Client: The target is LptC, a periplasmic protein of the LPS export ABC transporter, from Spirochaetales: MSKKLLGMVLASLFFVACSLSPEQAALVRSVELPDLVLTNATYVLDRGEDTPLTVVAGQIALYDQSHTGVVSDLTFSQKDAQGTLVLQGSADAATVDLQSYDAQLQGAVSVEKIDQNFLIEAEHLRWLHDSEMLVSEEQTEVTVTYEGNKRVRGIGLRADLATSIVTFEQVLEGVVLL

The starting minibinder is: NDIDVDVEADKKNLAAIFKILQKIPTTILMNEKPPDDPDVNSLFLQVGPDYLLTITVKKLSDDDVEATAILTKLPPQ

Structure prediction before any mutation:
């Protein structure tokens, strides 16, 4: 029993301690390296004035020189002061400016304002932290689902999450389901 | 002048309406009270400062659904 368990632990440790070939090592030297890498991490972002945002990620890489966090395979959530979940979402990746907390979300982006019952989905979105605004680029198609049964697809999204005002520069499609 | 447009519940007709209204900032009107009738659902869109677009779906029977889209010109304010 103990020999088989020890073998499994050692195999997992070898898997984590990947060796590099000379070509891979040379490529690593030519790129900016992160100052901290966390795997399977939970990060709590507390700005003091709002309830904390909890981020769960496959990887978080911090770059001190550029003041940048690069996050992979993330989910995020926020509770109100009563402990009720009011915001949740996911993305394949995010790049966060660690000074402003503005973020770029990319890949299967989903943001749900649970307390206002709407869901925003797009391939990429930008978070503007000081204004609490989600925005898209002009050509990015965004789908907003309200109450699970009203769906609007458009371009040029501006969604104010503080006021729940959701505006498109142009609507492409509106669908109402029973 | 009020503009009222009734359309069938199909994607092609609704797409044509949105194509005519292109490049007008449009806000989803939320916080409307839920309808009292579970067979009825509505989406309210403010299209620029001047127009309200109301899309309503109503179940008439198990096999029949009615959809309407009404574009209403709001009074100047």
């Amino acid at each position: 029993m103990s020999k088989k368990l020890l073998g499994m632990v050692l195999a997992s440790l070898f898997f984590v301690a990947c060796s590099l070939s000379p070509e891979q090592a040379a490529l690593v030297r030519s790129v900016e390296l992160p100052d901290l890498v966390l795997t399977n991490a939970t990060y709590v972002l507390d700005r003091g004035e709002d309830t904390p945002l909890t981020v769960v990620a496959g990887q978080i890489a911090l770059y001190d020189q550029s003041h940048t966090g690069v996050v992979s395979d993330l989910t995020f959530s926020q509770k109100d002061a009563q402990g009720t979940l009011v915001l949740q979402g996911s993305a394949d990746a995010a790049t966060v400016d660690l000074q402003s907390y503005d973020a770029q979300l990319q890949g299967a982006v989903s943001v749900e304002k649970i307390d206002q019952n709407f869901l925003i989905e797009a391939e990429h979105l930008r978070w503007l932290h000081d204004s609490e605004m989600l925005v898209s680029e002009e050509q990015t198609e965004v789908t907003v689902t309200y109450e699970g049964n009203k769906r609007v697809r458009g371009i040029g999204l501006r969604a104010d999450l503080a006021t729940s005002i959701v505006t498109f520069e142009q609507v492409l499609e509106g669908v109402v389901l029973l | 002048n009020d503009i009222d447009v009734d359309v069938e519940a199909d994607k092609k007709n609704l797409a044509a309406i949105f194509k005519i209204l292109q490049k007008i900032p449009t806000t989803i009107l939320m916080n409307e009270k839920p309808p009292d009738d579970p067979d009825v659902n509505s989406l309210f869109l403010q299209v620029g400062p001047d127009y309200l677009l109301t899309i309503t779906v109503k179940k008439l029977s198990d096999d029949d659904v009615e959809a309407t889209a009404i574009l209403t010109k709001l009074p100047p304010q």

How does it sit?

Consultant: All structures and binding effects here are computed predictions, not experimental findings. The binder has 77 residues, so every residue numbered above 100 is the target's.

Binder T26 and I28 pair backbone to backbone with target F168 and V166. I28 and M30 cover hydrophobic side chains, while F18 lies along target V171 to G174. Binder N41, L43, I55 and V57 gather around target V176.

Client: What do K11→Y, M30→Y and V57→W do together?

Consultant: K11 forms a salt bridge with E173, M30 rests against F118, Y146 and V166, and V57 meets V176 and L178. This candidate is predicted to bind far worse, with no reliable pose. Lost charge pairing or crowding by the new rings could be responsible.

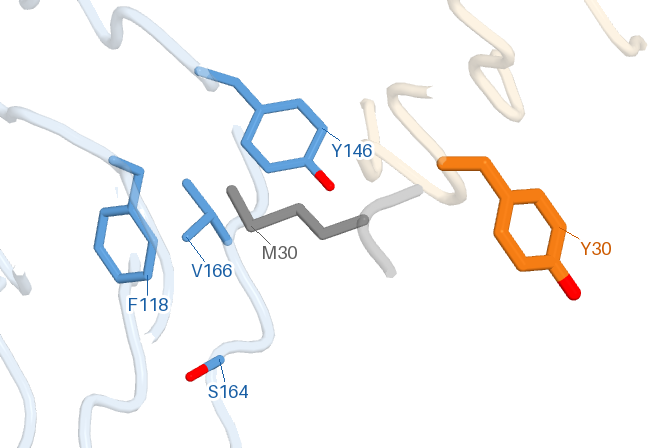
M30→Y is overlaid on the earlier pose near F118, Y146 and V166, with the old side chain gray, the new one orange and target residues blue. In every panel, a dashed line is a polar contact in that particular model; some don't hold up in repeat predictions, and the text doesn't count them.

Client: And F18→I, P25→T and V65→I?

Consultant: F18 covers V171 to G174, loop residue P25 grazes F168 and E169, and V65 touches L178. Computed binding goes down sharply, and the binder's placement is uncertain. Isoleucine may cover the target strand less well than a flat ring.

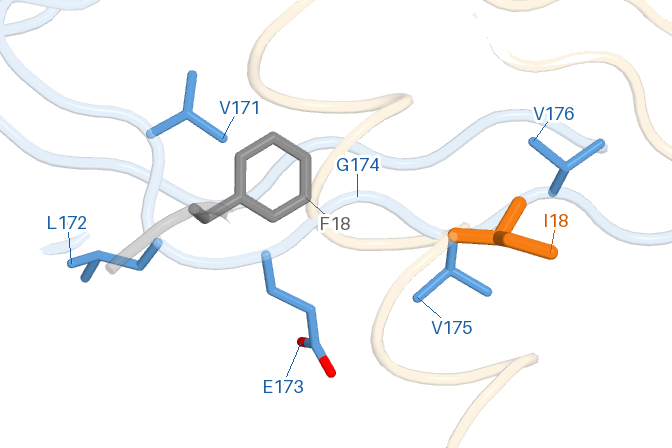
F18→I is overlaid beside target V171 to V176.

Client: How about Q22→N, E32→K and T68→S?

Consultant: Q22 leans on Q170 from a loop, while E32 and T68 have no lasting target contact. The candidate is a better predicted binder and becomes the incumbent, the design that further mutations build on. N22 hydrogen-bonds to Q170, although N41 loses its bond to the backbone of N149. The shorter amide may align better with Q170, but its share cannot be separated from the other mutations.

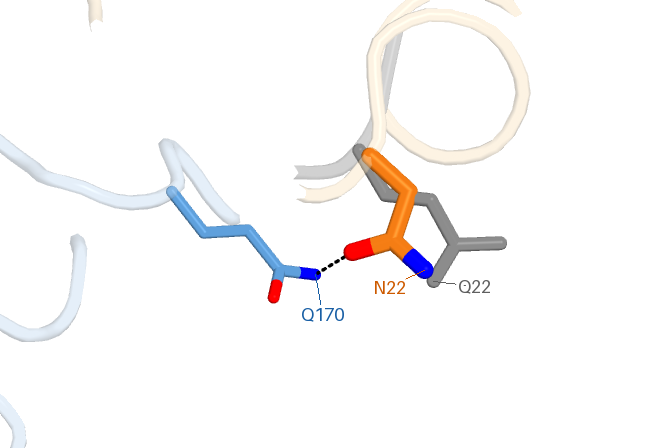
Q22→N is shown with target Q170.

Client: What happens with F18→T, T27→Y and K59→M?

Consultant: F18 lies along V171 to G174, T27 hydrogen-bonds to T167, and K59 rests on L178. The set is predicted to destabilize the complex greatly, leaving no dependable pose. A smaller hydrophobic surface and a disturbed hydrogen bond are plausible causes.

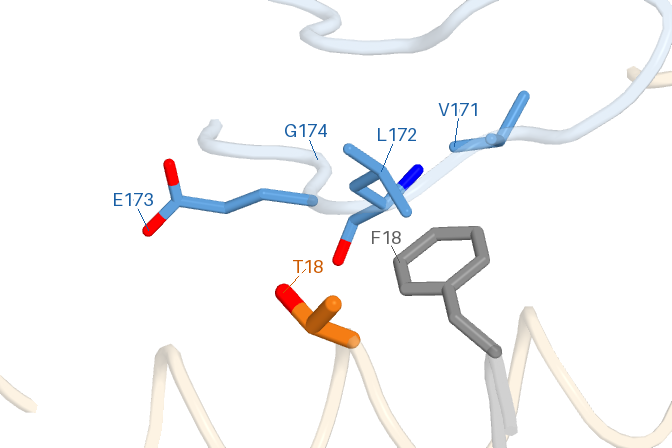
F18→T is superimposed near target V171 to G174.

Client: Suppose F18→T comes with N41→W instead?

Consultant: Besides the ring lying on that strand, this replaces an amide that bonds to N149, K150 and the backbone of L177. Computed binding again goes far down, with no clear placement. Tryptophan probably cannot reproduce that compact polar network.

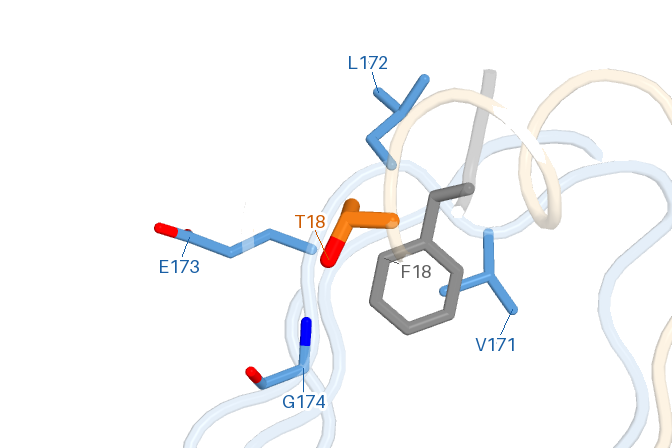
Target V171 to G174 flank the overlaid F18→T.

Client: What of D39→W and L43→Q?

Consultant: D39 only brushes L178, whereas strand residue L43 sits against K150, V152, G174 and V176. The pair is predicted to be severely damaging. The new contacts are uncertain, but a polar amide may be ill suited between two valines.

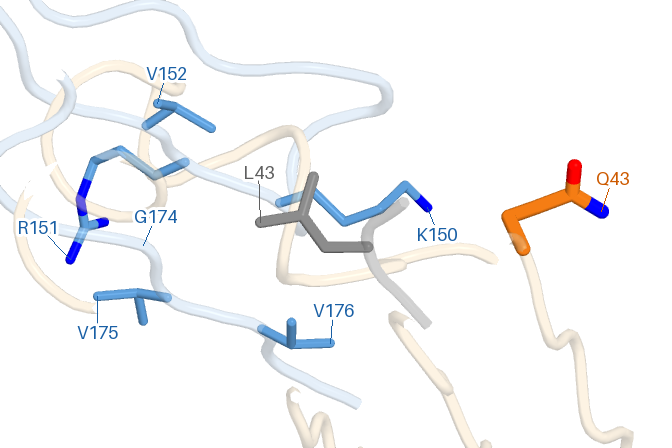
L43→Q is overlaid among target K150, V152 and V176.

Client: And two lysines, F18→K and L45→K?

Consultant: F18 spans V171 to G174, and L45 just reaches V152. This is a much poorer predicted binder, without a settled pose. Burying charges near nonpolar target side chains would likely be costly.

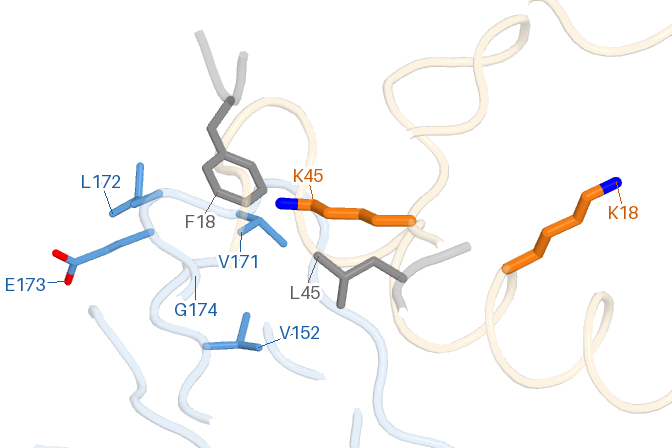
F18→K and L45→K are overlaid near target V152 and V171 to G174.

Client: How do F18→M, T26→Q and I55→N fare?

Consultant: F18 and T26 both contact V171, T26 also pairs with F168, and I55 touches V176. The candidate is predicted to bind far worse and cannot be placed reliably. Threonine and isoleucine favor strands, so replacing them might weaken the binder's sheet as well as its packing.

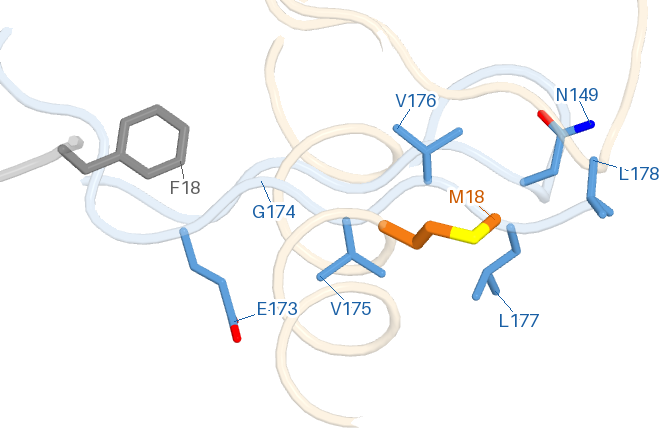
F18→M is superimposed with target E173 to L178.

Client: What about M30→Y, L43→I and I55→T?

Consultant: M30 occupies the patch of F118, Y146 and V166, while L43 and I55 share V176. Computed binding goes down steeply, and no trustworthy pose emerges. These sites may need a particular shape as well as hydrophobic character.

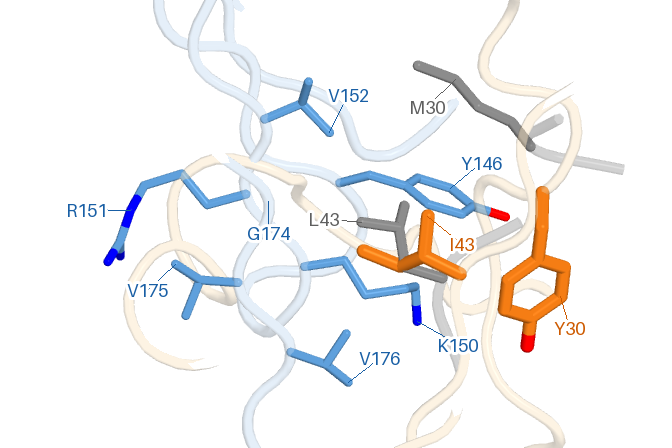
L43→I and M30→Y are overlaid near target Y146, V152 and V176.

Client: Take F18→L, N22→S and I24→L.

Consultant: F18 lines V171 to G174, N22 bonds to Q170, and I24 skims F168 and E169. Together the mutations are predicted to be highly damaging, with the pose unresolved. Leucine may not match the ring's breadth, and serine may fall short of Q170.

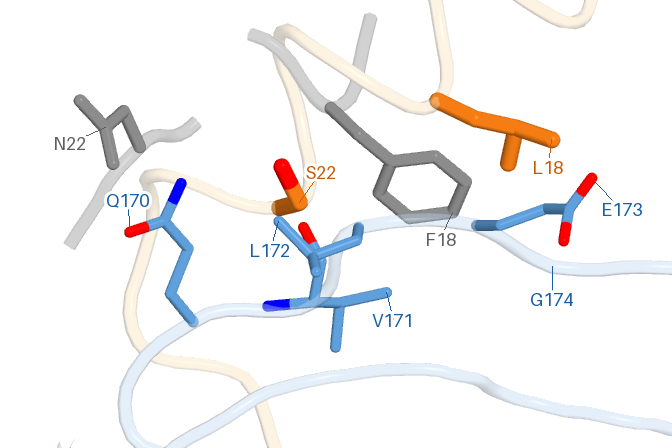
F18→L and N22→S are overlaid along target Q170 to G174.

Client: What comes of N22→Y, I24→V and V57→K?

Consultant: N22 has its bond to Q170, I24 lightly touches F168 and E169, and V57 contacts V176 and L178. The result is a far poorer predicted binder of uncertain orientation. Lysine facing two hydrophobic residues is one suspect, and the lost amide is another.

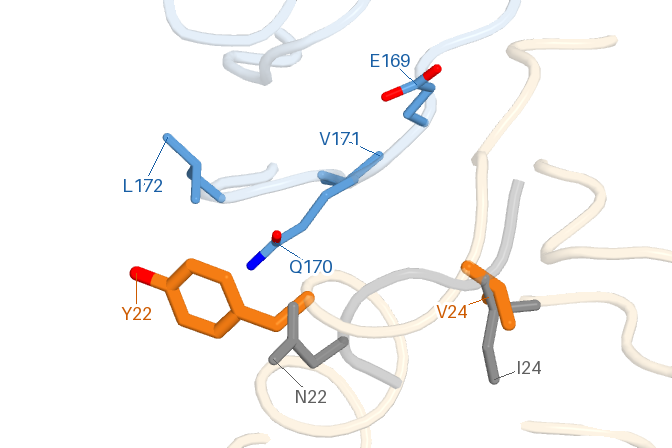
N22→Y and I24→V are superimposed by target E169 to L172.

Client: And P25→L, T27→F and I28→L?

Consultant: P25 grazes T167 to E169, and T27 bonds to T167. I28 pairs with V166 and nestles against V144 and V152. The trio is predicted to destabilize the complex severely. No pose is reliable, but replacing two beta-branched residues and a nearby proline could upset the strand pairing.

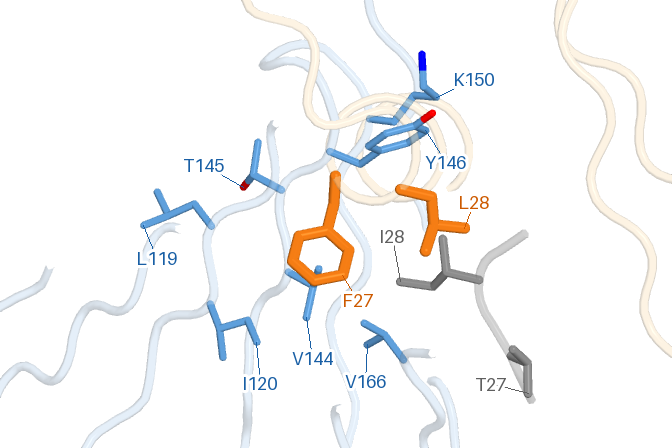
I28→L and T27→F are overlaid near target V144, Y146 and V166.

Client: How about T26→I, M30→P and N41→D?

Consultant: T26 pairs with F168, M30 covers F118 and Y146, and N41 bonds to N149, K150 and L177. Computed binding goes down heavily, leaving the geometry in doubt. Proline may distort the loop, and aspartate lacks asparagine's side-chain hydrogen-bond donor.

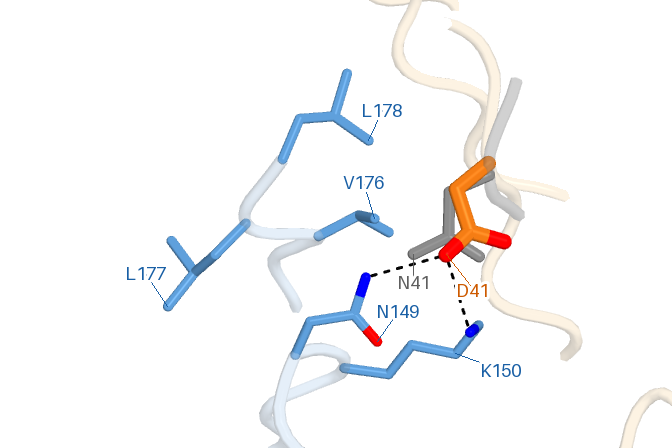
N41→D is shown with target N149, K150 and L177.

Client: What do K23→Q, S42→D and L43→Y give?

Consultant: K23 brushes E169 and Q170, and S42 brushes K150 and V176. L43 presses on those last two, plus V152 and G174. This candidate is predicted to bind much worse, with no convincing placement. Tyrosine could be too bulky for the leucine's space.

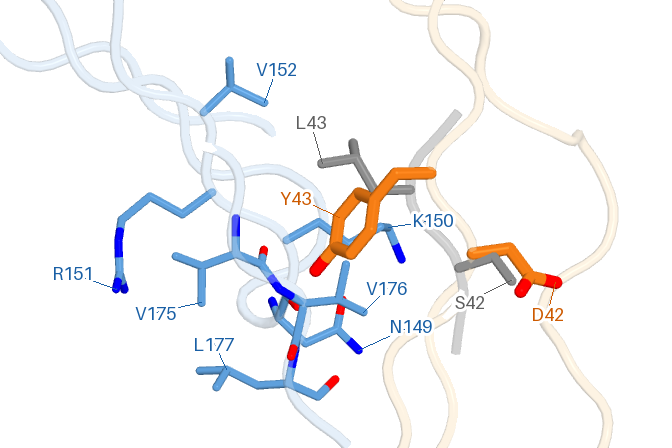
L43→Y and S42→D are overlaid by target K150, V152 and V176.

Client: And I24→V, N31→D and L45→N?

Consultant: I24 scarcely reaches F168 and E169, L45 grazes V152, and N31 has no persistent partner. The combination is predicted to be very damaging and yields no firm pose. Such marginal contacts do not explain the loss.

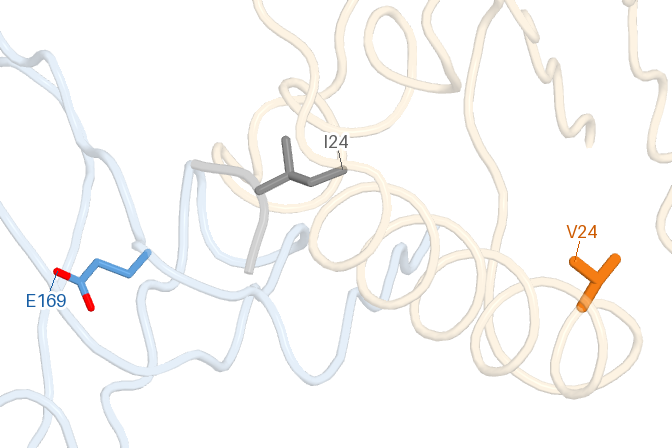
I24→V is superimposed beside target E169.

Client: What about K33→M, L43→Y and V57→L?

Consultant: K33 makes no regular target contact, while L43 and V57 both lie against V176. Computed binding goes far down, and the arrangement is unclear. Larger side chains might crowd that valine.

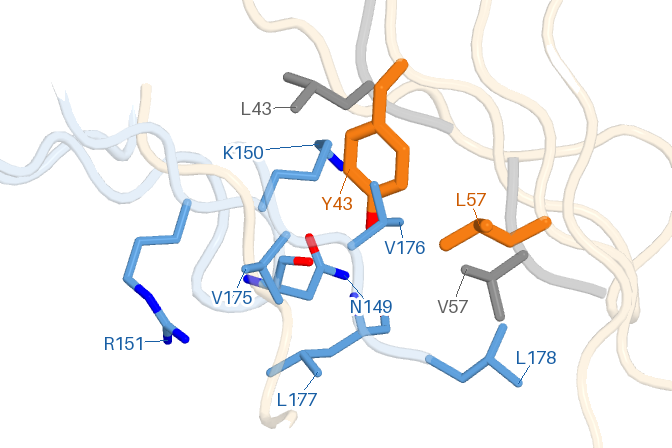
L43→Y and V57→L are overlaid near target K150, V176 and L178.

Client: How do F18→Q, N41→W and L43→D fare?

Consultant: F18 and L43 both touch G174, with L43 also on V152 and V176, and N41 bonds to N149, K150 and L177. This is a much poorer predicted binder with no credible pose, so the incumbent stays. Hydrophobic packing and hydrogen bonding probably suffer together.

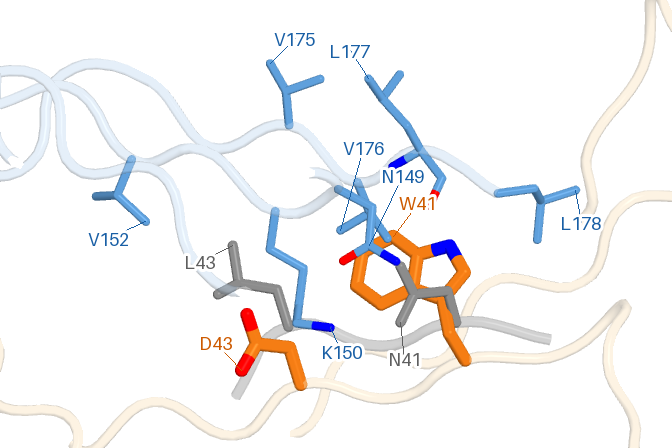
L43→D and N41→W are overlaid among target N149, K150 and V176.

Client: And L14→K with K33→E?

Consultant: Strand residue L14 just grazes G174, and loop residue K33 has no stable partner on the target. The candidate is predicted to bind far better and becomes the incumbent. K14 now pairs backbone to backbone with L178, A16 does likewise with V176, A15 rests on L177, and I17 meets E173. F18 gives up its packing on V171, L172 and E173.

The binder strand appears to shift and zip along the target's terminal strand. Since K14 bonds through its backbone, lysine may act indirectly, by favoring this alignment. Neither mutation is tested alone.

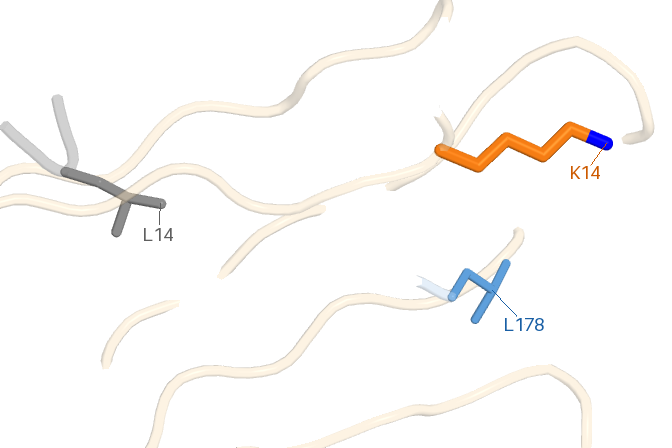
L14→K is shown by target L178, with the old binder laid onto the new pose.

Client: Which design is best overall?

Consultant: That one, which carries L14→K, Q22→N, E32→K, K33→E and T68→S. It is a far better predicted binder than the start, with a confidently modelled interface.

Its sequence is: NDIDVDVEADKKNKAAIFKILNKIPTTILMNKEPPDDPDVNSLFLQVGPDYLLTITVKKLSDDDVEASAILTKLPPQ

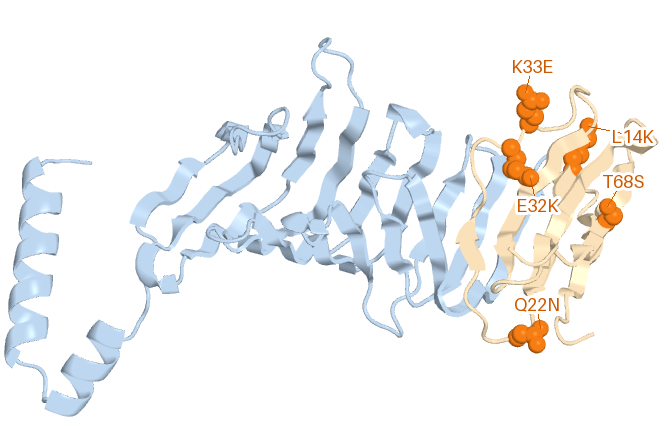
The whole final complex has the target in pale blue, the binder in pale orange and the side chains that differ from the start as orange spheres.

Client: What does this target want from a binder?

Consultant: The predictions favor backbone pairing along two target strands: binder K14, A16 and F18 with L178, V176 and G174, and binder T26 and I28 with F168 and V166. They favor well-fitted hydrophobic side chains there, with I28 on V144 and V152, M30 on F118 and Y146, I20 on V171, and L43, I55 and V57 around V176. Polar residues complete the best model: N41 bonds to N149, K150 and L177, T27 to T167 and N31 to Q116, while K23 forms a salt bridge with E138.

They disfavor combinations that put charged, polar or bulky groups into the hydrophobic cluster, or that replace the N41 amide. Every candidate replacing F18 or L43 is also predicted to bind far worse, even with similar side chains. Those mutations always come with others, and F18 sits differently in the best design, so keeping both is a cautious reading of the predictions.